Client: The target is RNA polymerase sigma-70 region 2 domain-containing protein, from Sphingobacteriia.
Target sequence: MKEFEKYTDGEVIQKVVKGETKLFEIIIRRYNPFLYKIGRSYNYKHEDTQDLMQDTFIDVFIGLPKFENRSTLKTWIIKIMLNNCYKMQQKWSAKV
The binder is a nanobody.
Starting design: QVQLQESGGGLVQAGGSLRLSCAASGSGFFLLYAGWYRQAPGKEREQVAGINFIGRTNYADSVKGRFTISRDNDTVYLQMNSLKPEDTAVYYCAATVLYPGGPRGEEEYWGQGTQVTVSS

Predicted starting complex, target first:
């Protein structure tokens, strides 16, 4: 709770990239509600939504060193989540 | 690069409880998934419980309702209640980690195991 409120997104990114990787939990807690809402808006079930959120946070974590600050971290994370939701939707529609 | 150390095993009477701990140590890693596995003499290793970084858990049917996996930072716990002689095994901690800028593929690490013996 205290660490969640203390750091900006930018500060967390710097620290995680330098090896304080436990601080990535702060980003997860901040953005969980937004990502969950997105997955549900695609009518994915609870468990599928959680899988998409997991994939999204993995993509975010791996990509943090290359995050260019051309957008907010929030905008970037949401873009990745939307893309993952779209990809899963394409997989389901391709089943014949 | 990551070391896993189990603790908390031992001898306990049927119906009793034990709490296993698994401490992950190293630098620069993010703990993606951790789990407990067990292997009894003459049997294949089986997954007992797992927990991922967003807190989603899973359990083998044989332990549901009796065992609880949890984590606090890089330490993973297995609370084992209502123990039965059938739970006697070596219990292993396993973990999957990521590094910033690393491949999406996971690196998997295992502990050395801790003996749990449940007497009737």
């Amino acid at each position: 709770m205290k660490e969640f409120e203390k750091y900006t997104d930018g500060e967390v990114i710097q620290k995680v990239v330098k090896g304080e990787t436990k601080l990535f939990e702060i980003i997860i807690r901040r953005y969980n509600p937004f990502l969950y809402k997105i997955g549900r808006s695609y009518n994915y079930k609870h468990e599928d939504t959680q899988d998409l959120m997991q994939d999204t946070f993995i993509d975010v974590f791996i990509g943090l060193p290359k995050f260019e600050n051309r957008s907010t971290l929030k905008t970037w994370i949401i873009k990745i989540m939307l893309n993952n939701c779209y990809k899963m939707q394409q997989k389901w529609s391709a089943k014949v | 690069q990551v070391q896993l150390q189990e603790s908390g095993g031992g001898l306990v009477q049927a119906g009793g409880s034990l709490r296993l701990s698994c401490a992950a140590s190293g630098s620069g890693f993010f703990l993606l998934y951790a789990g407990w596995y067990r292997q009894a003499p003459g049997k294949e290793r089986e997954q007992v419980a797992g927990i991922n970084f967003i807190g989603r858990t899973n359990y083998a049917d044989s332990v549901k309702g009796r065992f609880t996996i949890s984590r606090d930072n890089d330490t993973v716990y297995l609370q084992m209640n209502s123990l039965k002689p059938e739970d006697t095994a070596v219990y292993y901690c396993a973990a999957t980690v990521l590094y910033p800028g690393g491949p999406r593929g996971e690196e998997e690490y295992w502990g050395q195991g801790t003996q749990v013996t449940v007497s009737s």
Every structure and every effect on binding discussed here is computed, not measured in a laboratory.

Client: Take the starting design as the current lead, numbering residues straight along the chain. What do p.Gly101Val and p.Gly102Ser do, side by side in CDR3?

Consultant: The pair is predicted to destabilize the complex badly, so the lead stands. Before the swaps, Gly101 shares a backbone-to-backbone hydrogen bond with the target's Ile62, and Gly102 only grazes that residue. With Val101 and Ser102 the model settles on no dependable pose, so their contacts can't be read. One likely reason is size: glycine has no side chain, and both replacements add one in a tight spot.

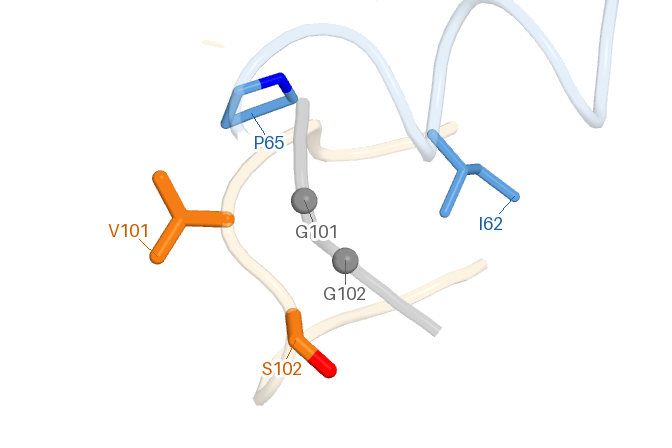
p.Gly101Val and p.Gly102Ser in orange, the old residues in gray and the target's Ile62 and Pro65 in blue, with the variant laid onto the earlier design's pose. In every panel, a dashed line is a polar contact in that particular model; the discussion ignores those that don't recur across predictions.

Client: Next is a triple: p.Phe29Tyr in CDR1, with p.Phe53Gln and p.Arg56Ser in CDR2.

Consultant: This design underperforms in silico, and none of it is kept. Tyr29 keeps the hydrogen bond that the binder's backbone makes to Thr21. Phe53 packs against Ile28, Gln54, Phe57 and Ile58; Gln53 keeps only the first two and adds a hydrogen bond to the backbone of Gln54. Arg56 has a salt bridge with Asp51, while Ser56 has just a hydrogen bond to Gln50. The loss probably reflects less greasy contact and a missing charge pair, though the swaps aren't separated.

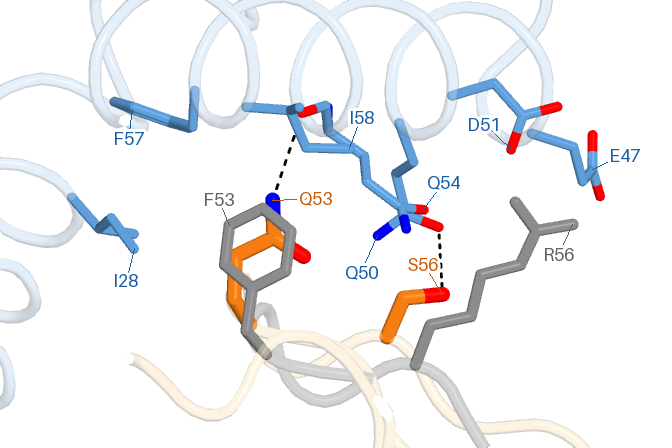
p.Phe53Gln and p.Arg56Ser, with target residues including Ile28, Gln50, Asp51, Gln54, Phe57 and Ile58.

Client: And p.Asn52His in CDR2 together with p.Pro100Phe in CDR3?

Consultant: A predicted loss, so the current lead is unchanged. Asn52 gives up its hydrogen bond to Gln54, and His52 packs against that residue instead. Phe100 actually touches more of the target than Pro100 does, adding Val16 and Val17 to Thr21, Phe61 and Pro65. Elsewhere, Phe30 loses its packing on Thr21 and Gly101 its hydrogen bond to Ile62. Perhaps the large ring is accommodated only by disturbing its neighbours.

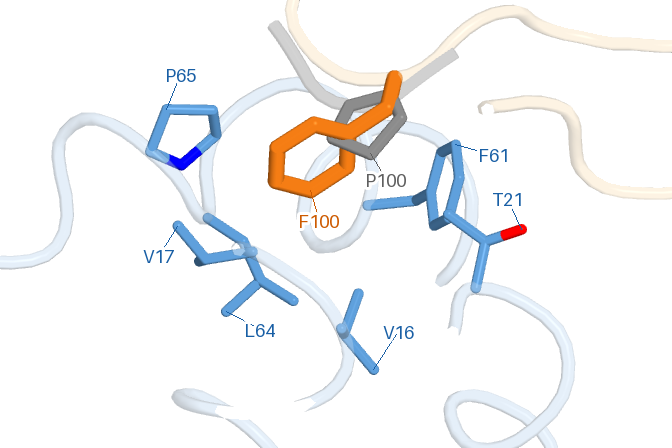
p.Pro100Phe, with the target's Val16, Val17, Thr21, Phe61, Leu64 and Pro65.

Client: The next design carries p.Gly28Thr in CDR1, p.Phe53Asn in CDR2 and p.Leu98Ser in CDR3.

Consultant: Predicted affinity is far lower, and the lead doesn't move. Gly28 has only slight contact with Gly19 and Thr21. Phe53 sits on Ile28, Gln54, Phe57 and Ile58, and Leu98 on Ile58 and Phe61. No reliable pose emerges for the variant. Two of the swaps put small polar side chains against a largely hydrophobic surface, which may be the main problem.

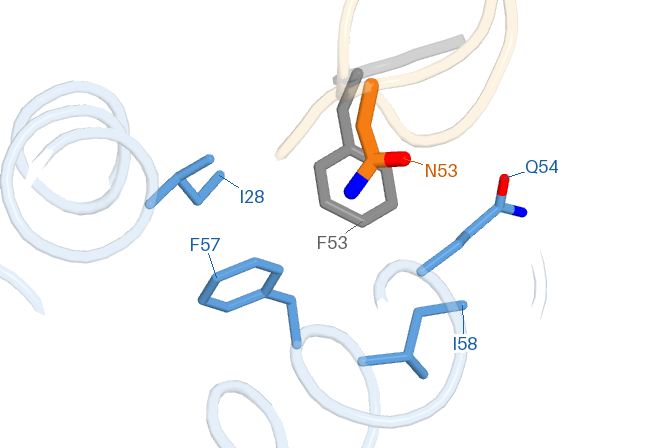
p.Phe53Asn, laid onto the earlier design's pose, with the target's Ile28, Gln54, Phe57 and Ile58.

Client: What about p.Phe30Tyr in CDR1 with p.Phe53Ile in CDR2?

Consultant: Predicted affinity is essentially unchanged, so the pair is not adopted. Tyr30 keeps Phe30's packing on Thr21, Phe24 and Phe61 and reaches Lys22 and Ile28 too. Ile53 keeps Ile28 and Gln54 but loses Phe57 and Ile58. Nearby, Ile54 now packs on Met53 and Phe57. The gains and losses plausibly offset each other, since both new side chains remain largely hydrophobic.

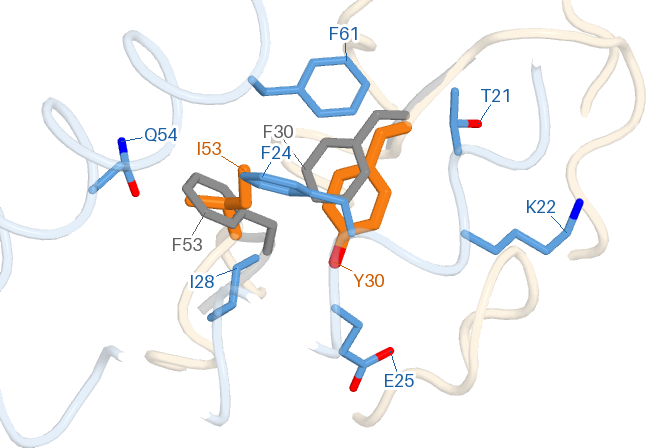
p.Phe30Tyr and p.Phe53Ile, with target residues including Thr21, Lys22, Phe24, Ile28, Gln54 and Phe61.

Client: Now p.Phe53Tyr in CDR2, with p.Tyr99Asp and p.Gly102Trp in CDR3.

Consultant: A large predicted loss; the lead holds. Phe53 has its four-residue hydrophobic seat, while Tyr99 and Gly102 make only light contact, with Phe61 and Ile62 respectively. The variant yields no trustworthy pose. Asp99 may be unwelcome because it brings negative charge to a loop whose Arg104 faces the target's Asp55 and Asp59, but the three swaps can't be told apart.

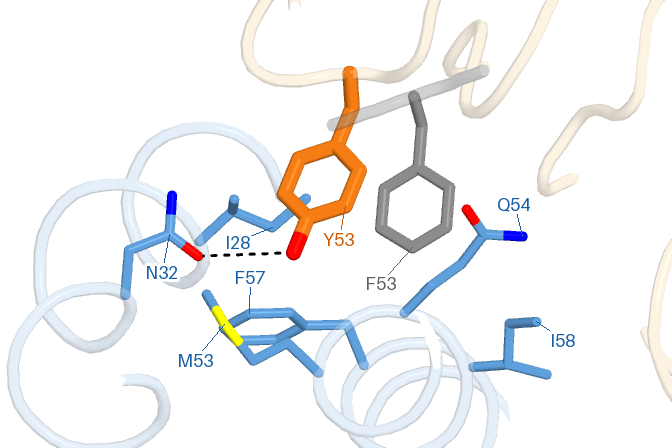
p.Phe53Tyr, with target residues including Ile28, Met53, Gln54, Phe57 and Ile58.

Client: One swap alone: p.Ile54Leu, in CDR2.

Consultant: It outperforms the lead in silico and becomes the current lead. Ile54 lies close to Ile28, Gln50 and Gln54 without really engaging them. Leu54 packs firmly on Gln54 and Phe57. The two side chains have the same number of carbons, so the gain likely comes from their different branching, which lets leucine meet the surface better. With nothing else changed, the credit belongs to this swap.

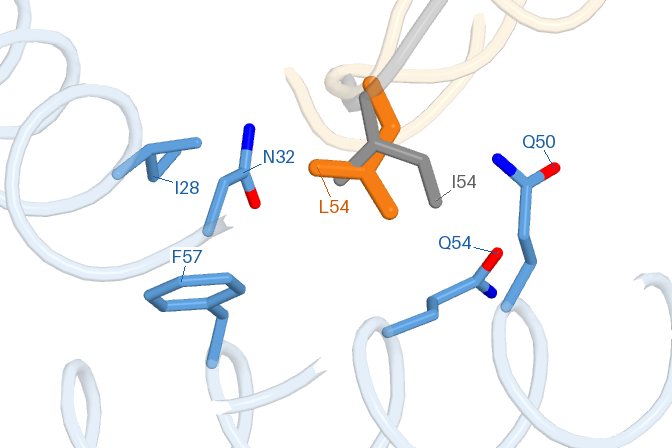
p.Ile54Leu, with the target's Ile28, Asn32, Gln50, Gln54 and Phe57.

Client: On that lead, how do p.Gly101Leu and p.Pro103Gln fare, both in CDR3?

Consultant: Far worse by prediction, and Leu54 remains the only change carried. Leu101 packs on Val17, but the backbone bond from position 101 to Ile62 is gone. Pro103 touches Ile62 lightly; Gln103 has no lasting contact. Arg56 also loses Gln50, and Pro100 loses Pro65. A bulky side chain in place of glycine probably shifts the loop, costing more than the Val17 contact returns.

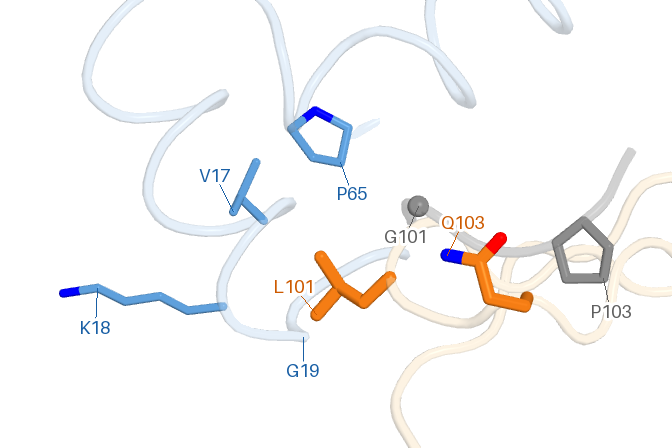
p.Gly101Leu and p.Pro103Gln, with the old binder laid onto the new pose and the target's Val17, Lys18, Gly19 and Pro65.

Client: And p.Phe30Tyr by itself, in CDR1?

Consultant: No meaningful change in predicted affinity, so Phe30 stays. Tyr30 keeps Thr21, Phe24 and Phe61 but loses Ile28, and Leu54 no longer packs on Phe57. Both residues are aromatic and similar in size, which probably explains why the added hydroxyl matters so little.

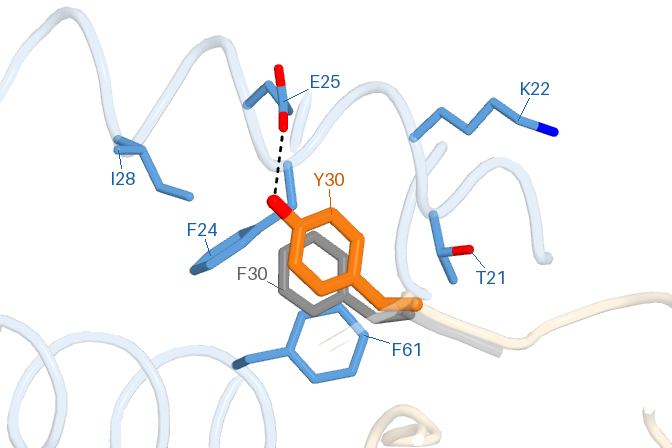
p.Phe30Tyr, with target residues including Thr21, Phe24, Ile28 and Phe61.

Client: Consider p.Phe53Tyr in CDR2 with p.Tyr99Val and p.Gly101Ala in CDR3.

Consultant: The trio is predicted to destabilize the complex severely, and it is dropped. Phe53 again starts on Ile28, Gln54, Phe57 and Ile58, Tyr99 beside Phe61, and Gly101 bonded to Ile62 through the backbone. No pose is dependable afterwards. Tyr53 would place a polar hydroxyl in a greasy area, a possible cost, but the contacts can't show which swap does the damage.

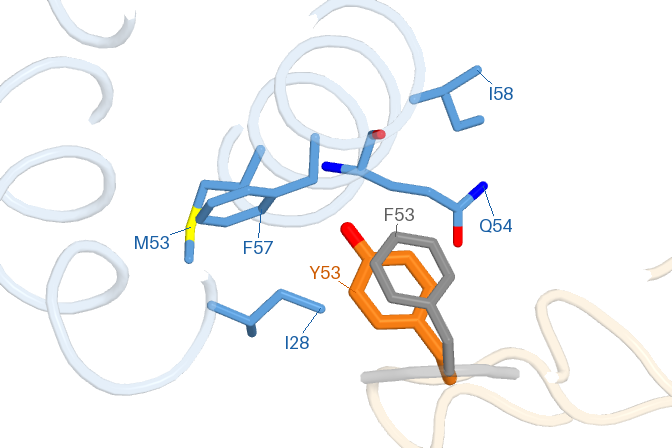
p.Phe53Tyr, with the target's Ile28, Met53, Gln54, Phe57 and Ile58.

Client: What happens with p.Leu32Ile in CDR1 and p.Pro100Ile in CDR3?

Consultant: A predicted gain, and both swaps join the current lead. Ile32 packs on Ile58 just as Leu32 does. Ile100 trades Pro100's contact with Thr21 for Val16 and Val17, while keeping Phe61 and Pro65. Some contacts vanish: Phe30 on Thr21, Arg56 with Gln50, and the Gly101 backbone bond to Ile62. The extra hydrophobic contact at position 100 may outweigh them, though the pair is untested as singles.

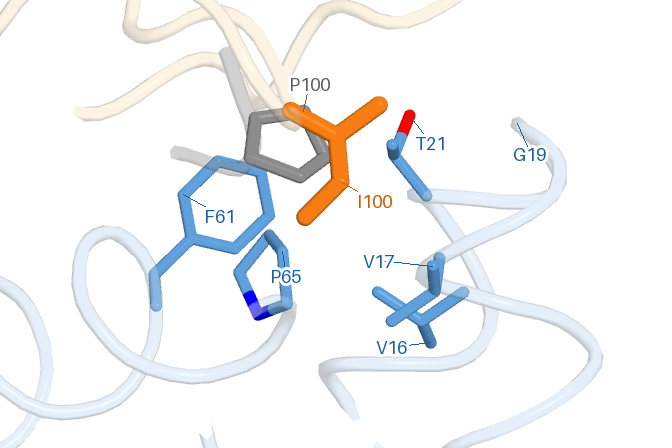
p.Pro100Ile, with target residues including Val16, Val17, Thr21, Phe61 and Pro65.

Client: From there, p.Phe30Leu in CDR1, with p.Ile100Pro and p.Glu107Pro in CDR3?

Consultant: Predicted affinity is lower, so Ile100 and the rest of the lead remain. Leu30 keeps Phe24 and Phe61 but drops Ile28. Pro100 returns to Thr21, Phe61 and Pro65, giving up both valines. Position 107 has no steady contact either way. The Gly101 bond to Ile62 comes back, yet the design still falls. Reduced hydrophobic contact at 30 and 100 is the likeliest reason.

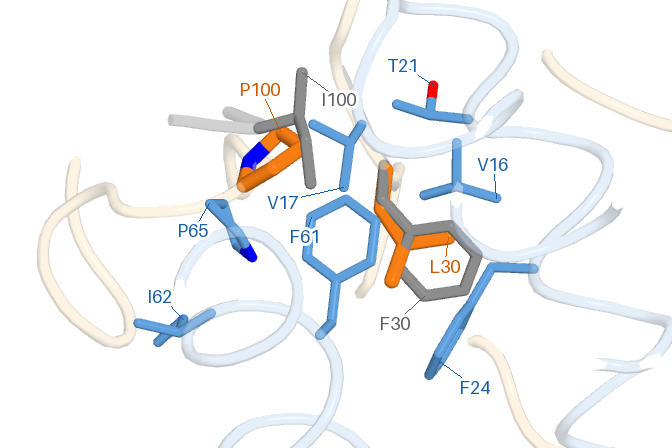
p.Ile100Pro and p.Phe30Leu, with target residues including Val16, Val17, Thr21, Phe24, Phe61 and Pro65.

Client: Two acidic swaps: p.Asn52Asp in CDR2 and p.Glu108Asp in CDR3.

Consultant: The prediction is a draw, and neither is carried forward. Asn52 loses its hydrogen bond to Gln54, with Asp52 only skimming that residue. Arg56, however, gains a hydrogen bond to the same glutamine, which may make up the difference. Position 108 has no steady target contact before or after.

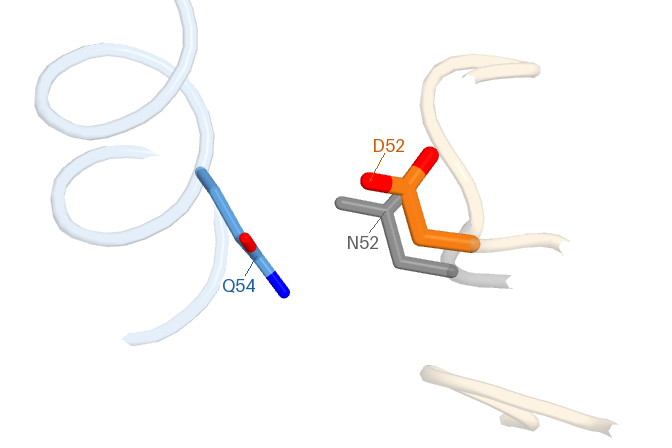
p.Asn52Asp, with the target's Gln54.

Client: Then p.Phe30Asn and p.Ile32Val in CDR1, with p.Tyr99Asp in CDR3.

Consultant: This one underperforms in silico by a wide margin and is set aside. Phe30 packs on Phe24, Ile28 and Phe61, Ile32 on Ile58, and Tyr99 lies lightly beside Phe61. The model finds no pose to trust for the variant. Asn30 swaps an aromatic ring for a small polar group among hydrophobic residues, a plausible part of the loss.

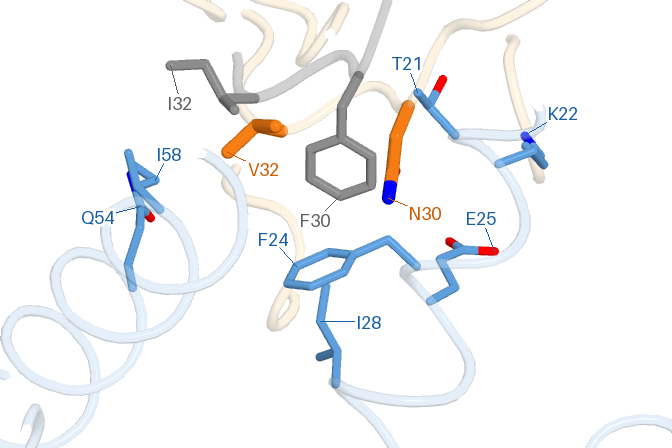
p.Phe30Asn and p.Ile32Val, with target residues including Thr21, Phe24, Ile28 and Ile58.

Client: How about p.Leu54Thr with p.Arg56Asn, both in CDR2?

Consultant: A heavy predicted loss, leaving the lead as it is. Leu54 packs on Met53, Gln54 and Phe57, whereas Thr54 holds no steady contact. Arg56 packs on Gln50 and pairs with Asp51; Asn56 manages only a hydrogen bond to Gln50. The design thus loses a hydrophobic anchor and a charge pair together, and either could matter.

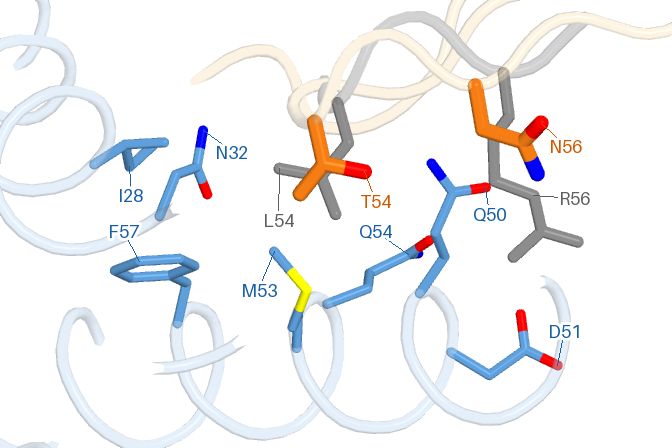
p.Leu54Thr and p.Arg56Asn, with target residues including Gln50, Asp51, Met53, Gln54 and Phe57.

Client: In CDR3, p.Leu98Ile and p.Arg104Phe.

Consultant: The complex is predicted to be much less stable, so both originals stay. Leu98 packs on Ile58, Phe61 and Ile62. Arg104 packs on Ile62 in this lead, and in the starting model it also forms salt bridges with Asp55 and Asp59. The variant has no reliable pose. Phe104 removes a positive charge near two acids, probably the costlier swap, though this design can't prove it.

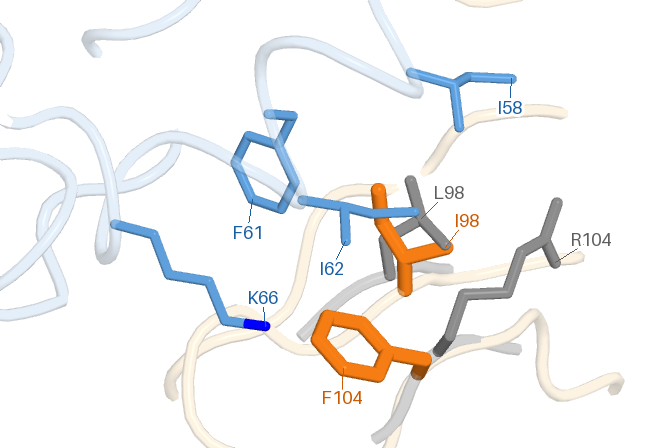
p.Leu98Ile and p.Arg104Phe, with the target's Ile58, Phe61, Ile62 and Lys66.

Client: Next, p.Phe30Tyr in CDR1 with p.Arg56Val in CDR2.

Consultant: Predicted affinity drops sharply, and the lead is retained. Phe30 packs on Phe24, Ile28 and Phe61; Arg56 packs on Gln50 and holds its salt bridge with Asp51. No pose is dependable after the swaps. Since Tyr30 alone is neutral on an earlier lead, suspicion falls on Val56, which cannot pair with Asp51.

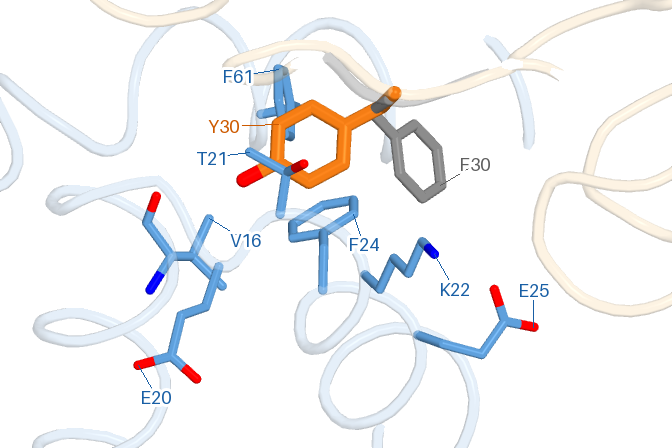
p.Phe30Tyr, laid onto the earlier design's pose, with target residues including Thr21, Lys22, Phe24 and Phe61.

Client: What of p.Gly28Arg and p.Phe29Met in CDR1, plus p.Gly101Ser in CDR3?

Consultant: Another large predicted loss, and nothing is taken up. Gly28 lightly touches Gly19 and Thr21, Phe29 bonds to Thr21 through its backbone, and Gly101 lies near Pro65. The new pose is too uncertain to read. Two glycines gain side chains here, so crowding is a reasonable guess, but no single swap can be blamed.

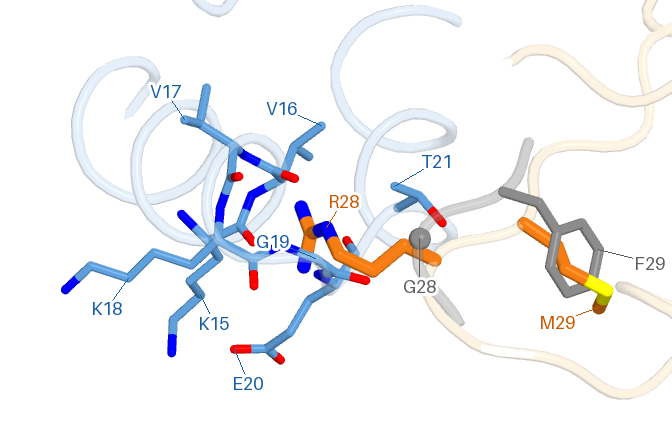
p.Gly28Arg and p.Phe29Met, laid onto the earlier design's pose, with target residues including Val17, Lys18, Gly19 and Thr21.

Client: And p.Asn52Asp in CDR2 with p.Tyr99Arg and p.Glu107Pro in CDR3?

Consultant: The trio is predicted to stabilize the complex, and all three swaps enter the lead. Asp52 loses the hydrogen bond to Gln54, but Arg56 gains one there, and Phe30 packs on Thr21 again. Arg99 touches Phe61 as lightly as Tyr99 does, and Pro107 has no steady contact. Arg99 may help by adding positive charge near an acidic stretch of target, but the contacts don't settle where the gain comes from.

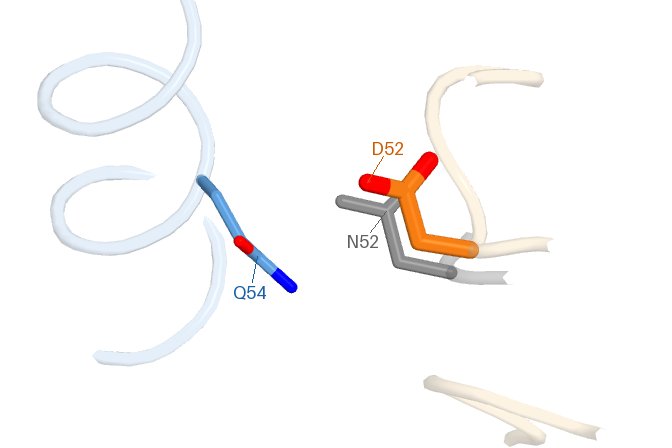
p.Asn52Asp, with the target's Gln54.

Client: Which design is best overall, then?

Consultant: This last lead, predicted to be far better than the start. It carries p.Leu32Ile, p.Asn52Asp, p.Ile54Leu, p.Tyr99Arg, p.Pro100Ile and p.Glu107Pro.
Final design: QVQLQESGGGLVQAGGSLRLSCAASGSGFFLIYAGWYRQAPGKEREQVAGIDFLGRTNYADSVKGRFTISRDNDTVYLQMNSLKPEDTAVYYCAATVLRIGGPRGEPEYWGQGTQVTVSS

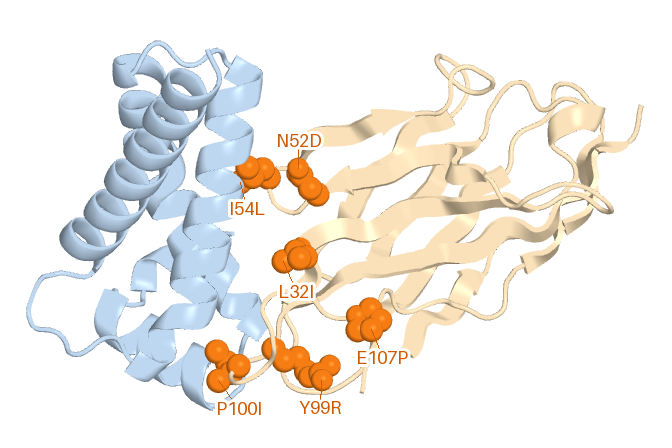
The whole final complex, target in pale blue and binder in pale orange, with the side chains that differ from the start shown as orange spheres.

Client: So what does this target want from a binder?

Consultant: The predictions favor hydrophobic side chains on its greasy helical surface, with charges placed opposite its own. At position 30, an aromatic works: Phe and Tyr are interchangeable when tested alone, while Leu and Asn appear only in losing groups. Position 53 favors Phe; Ile breaks even beside Tyr30, and Gln, Asn and Tyr all sit in losing combinations. Position 54 has the clearest lesson, with Leu beating Ile on its own. Ile suits position 100, where it reaches Val16 and Val17, though its gain is shared with Ile32. Leu98 is best left alone, as both designs that replace it fail.

For charge, Arg56 opposite Asp51 and Arg104 opposite Asp55 and Asp59 look worth keeping: every design that removes either one loses, always with other swaps present. Asp74, never varied, pairs with Lys22. Asp at 99 is best avoided, while Arg there belongs to a winning trio.

Gly101 should probably stay glycine, since Val, Leu, Ala and Ser all come with large losses, again in company. Its hydrogen bond to Ile62 seems less essential, as one gain arrives without it. The same goes for Asn52's bond to Gln54, which Arg56 can replace.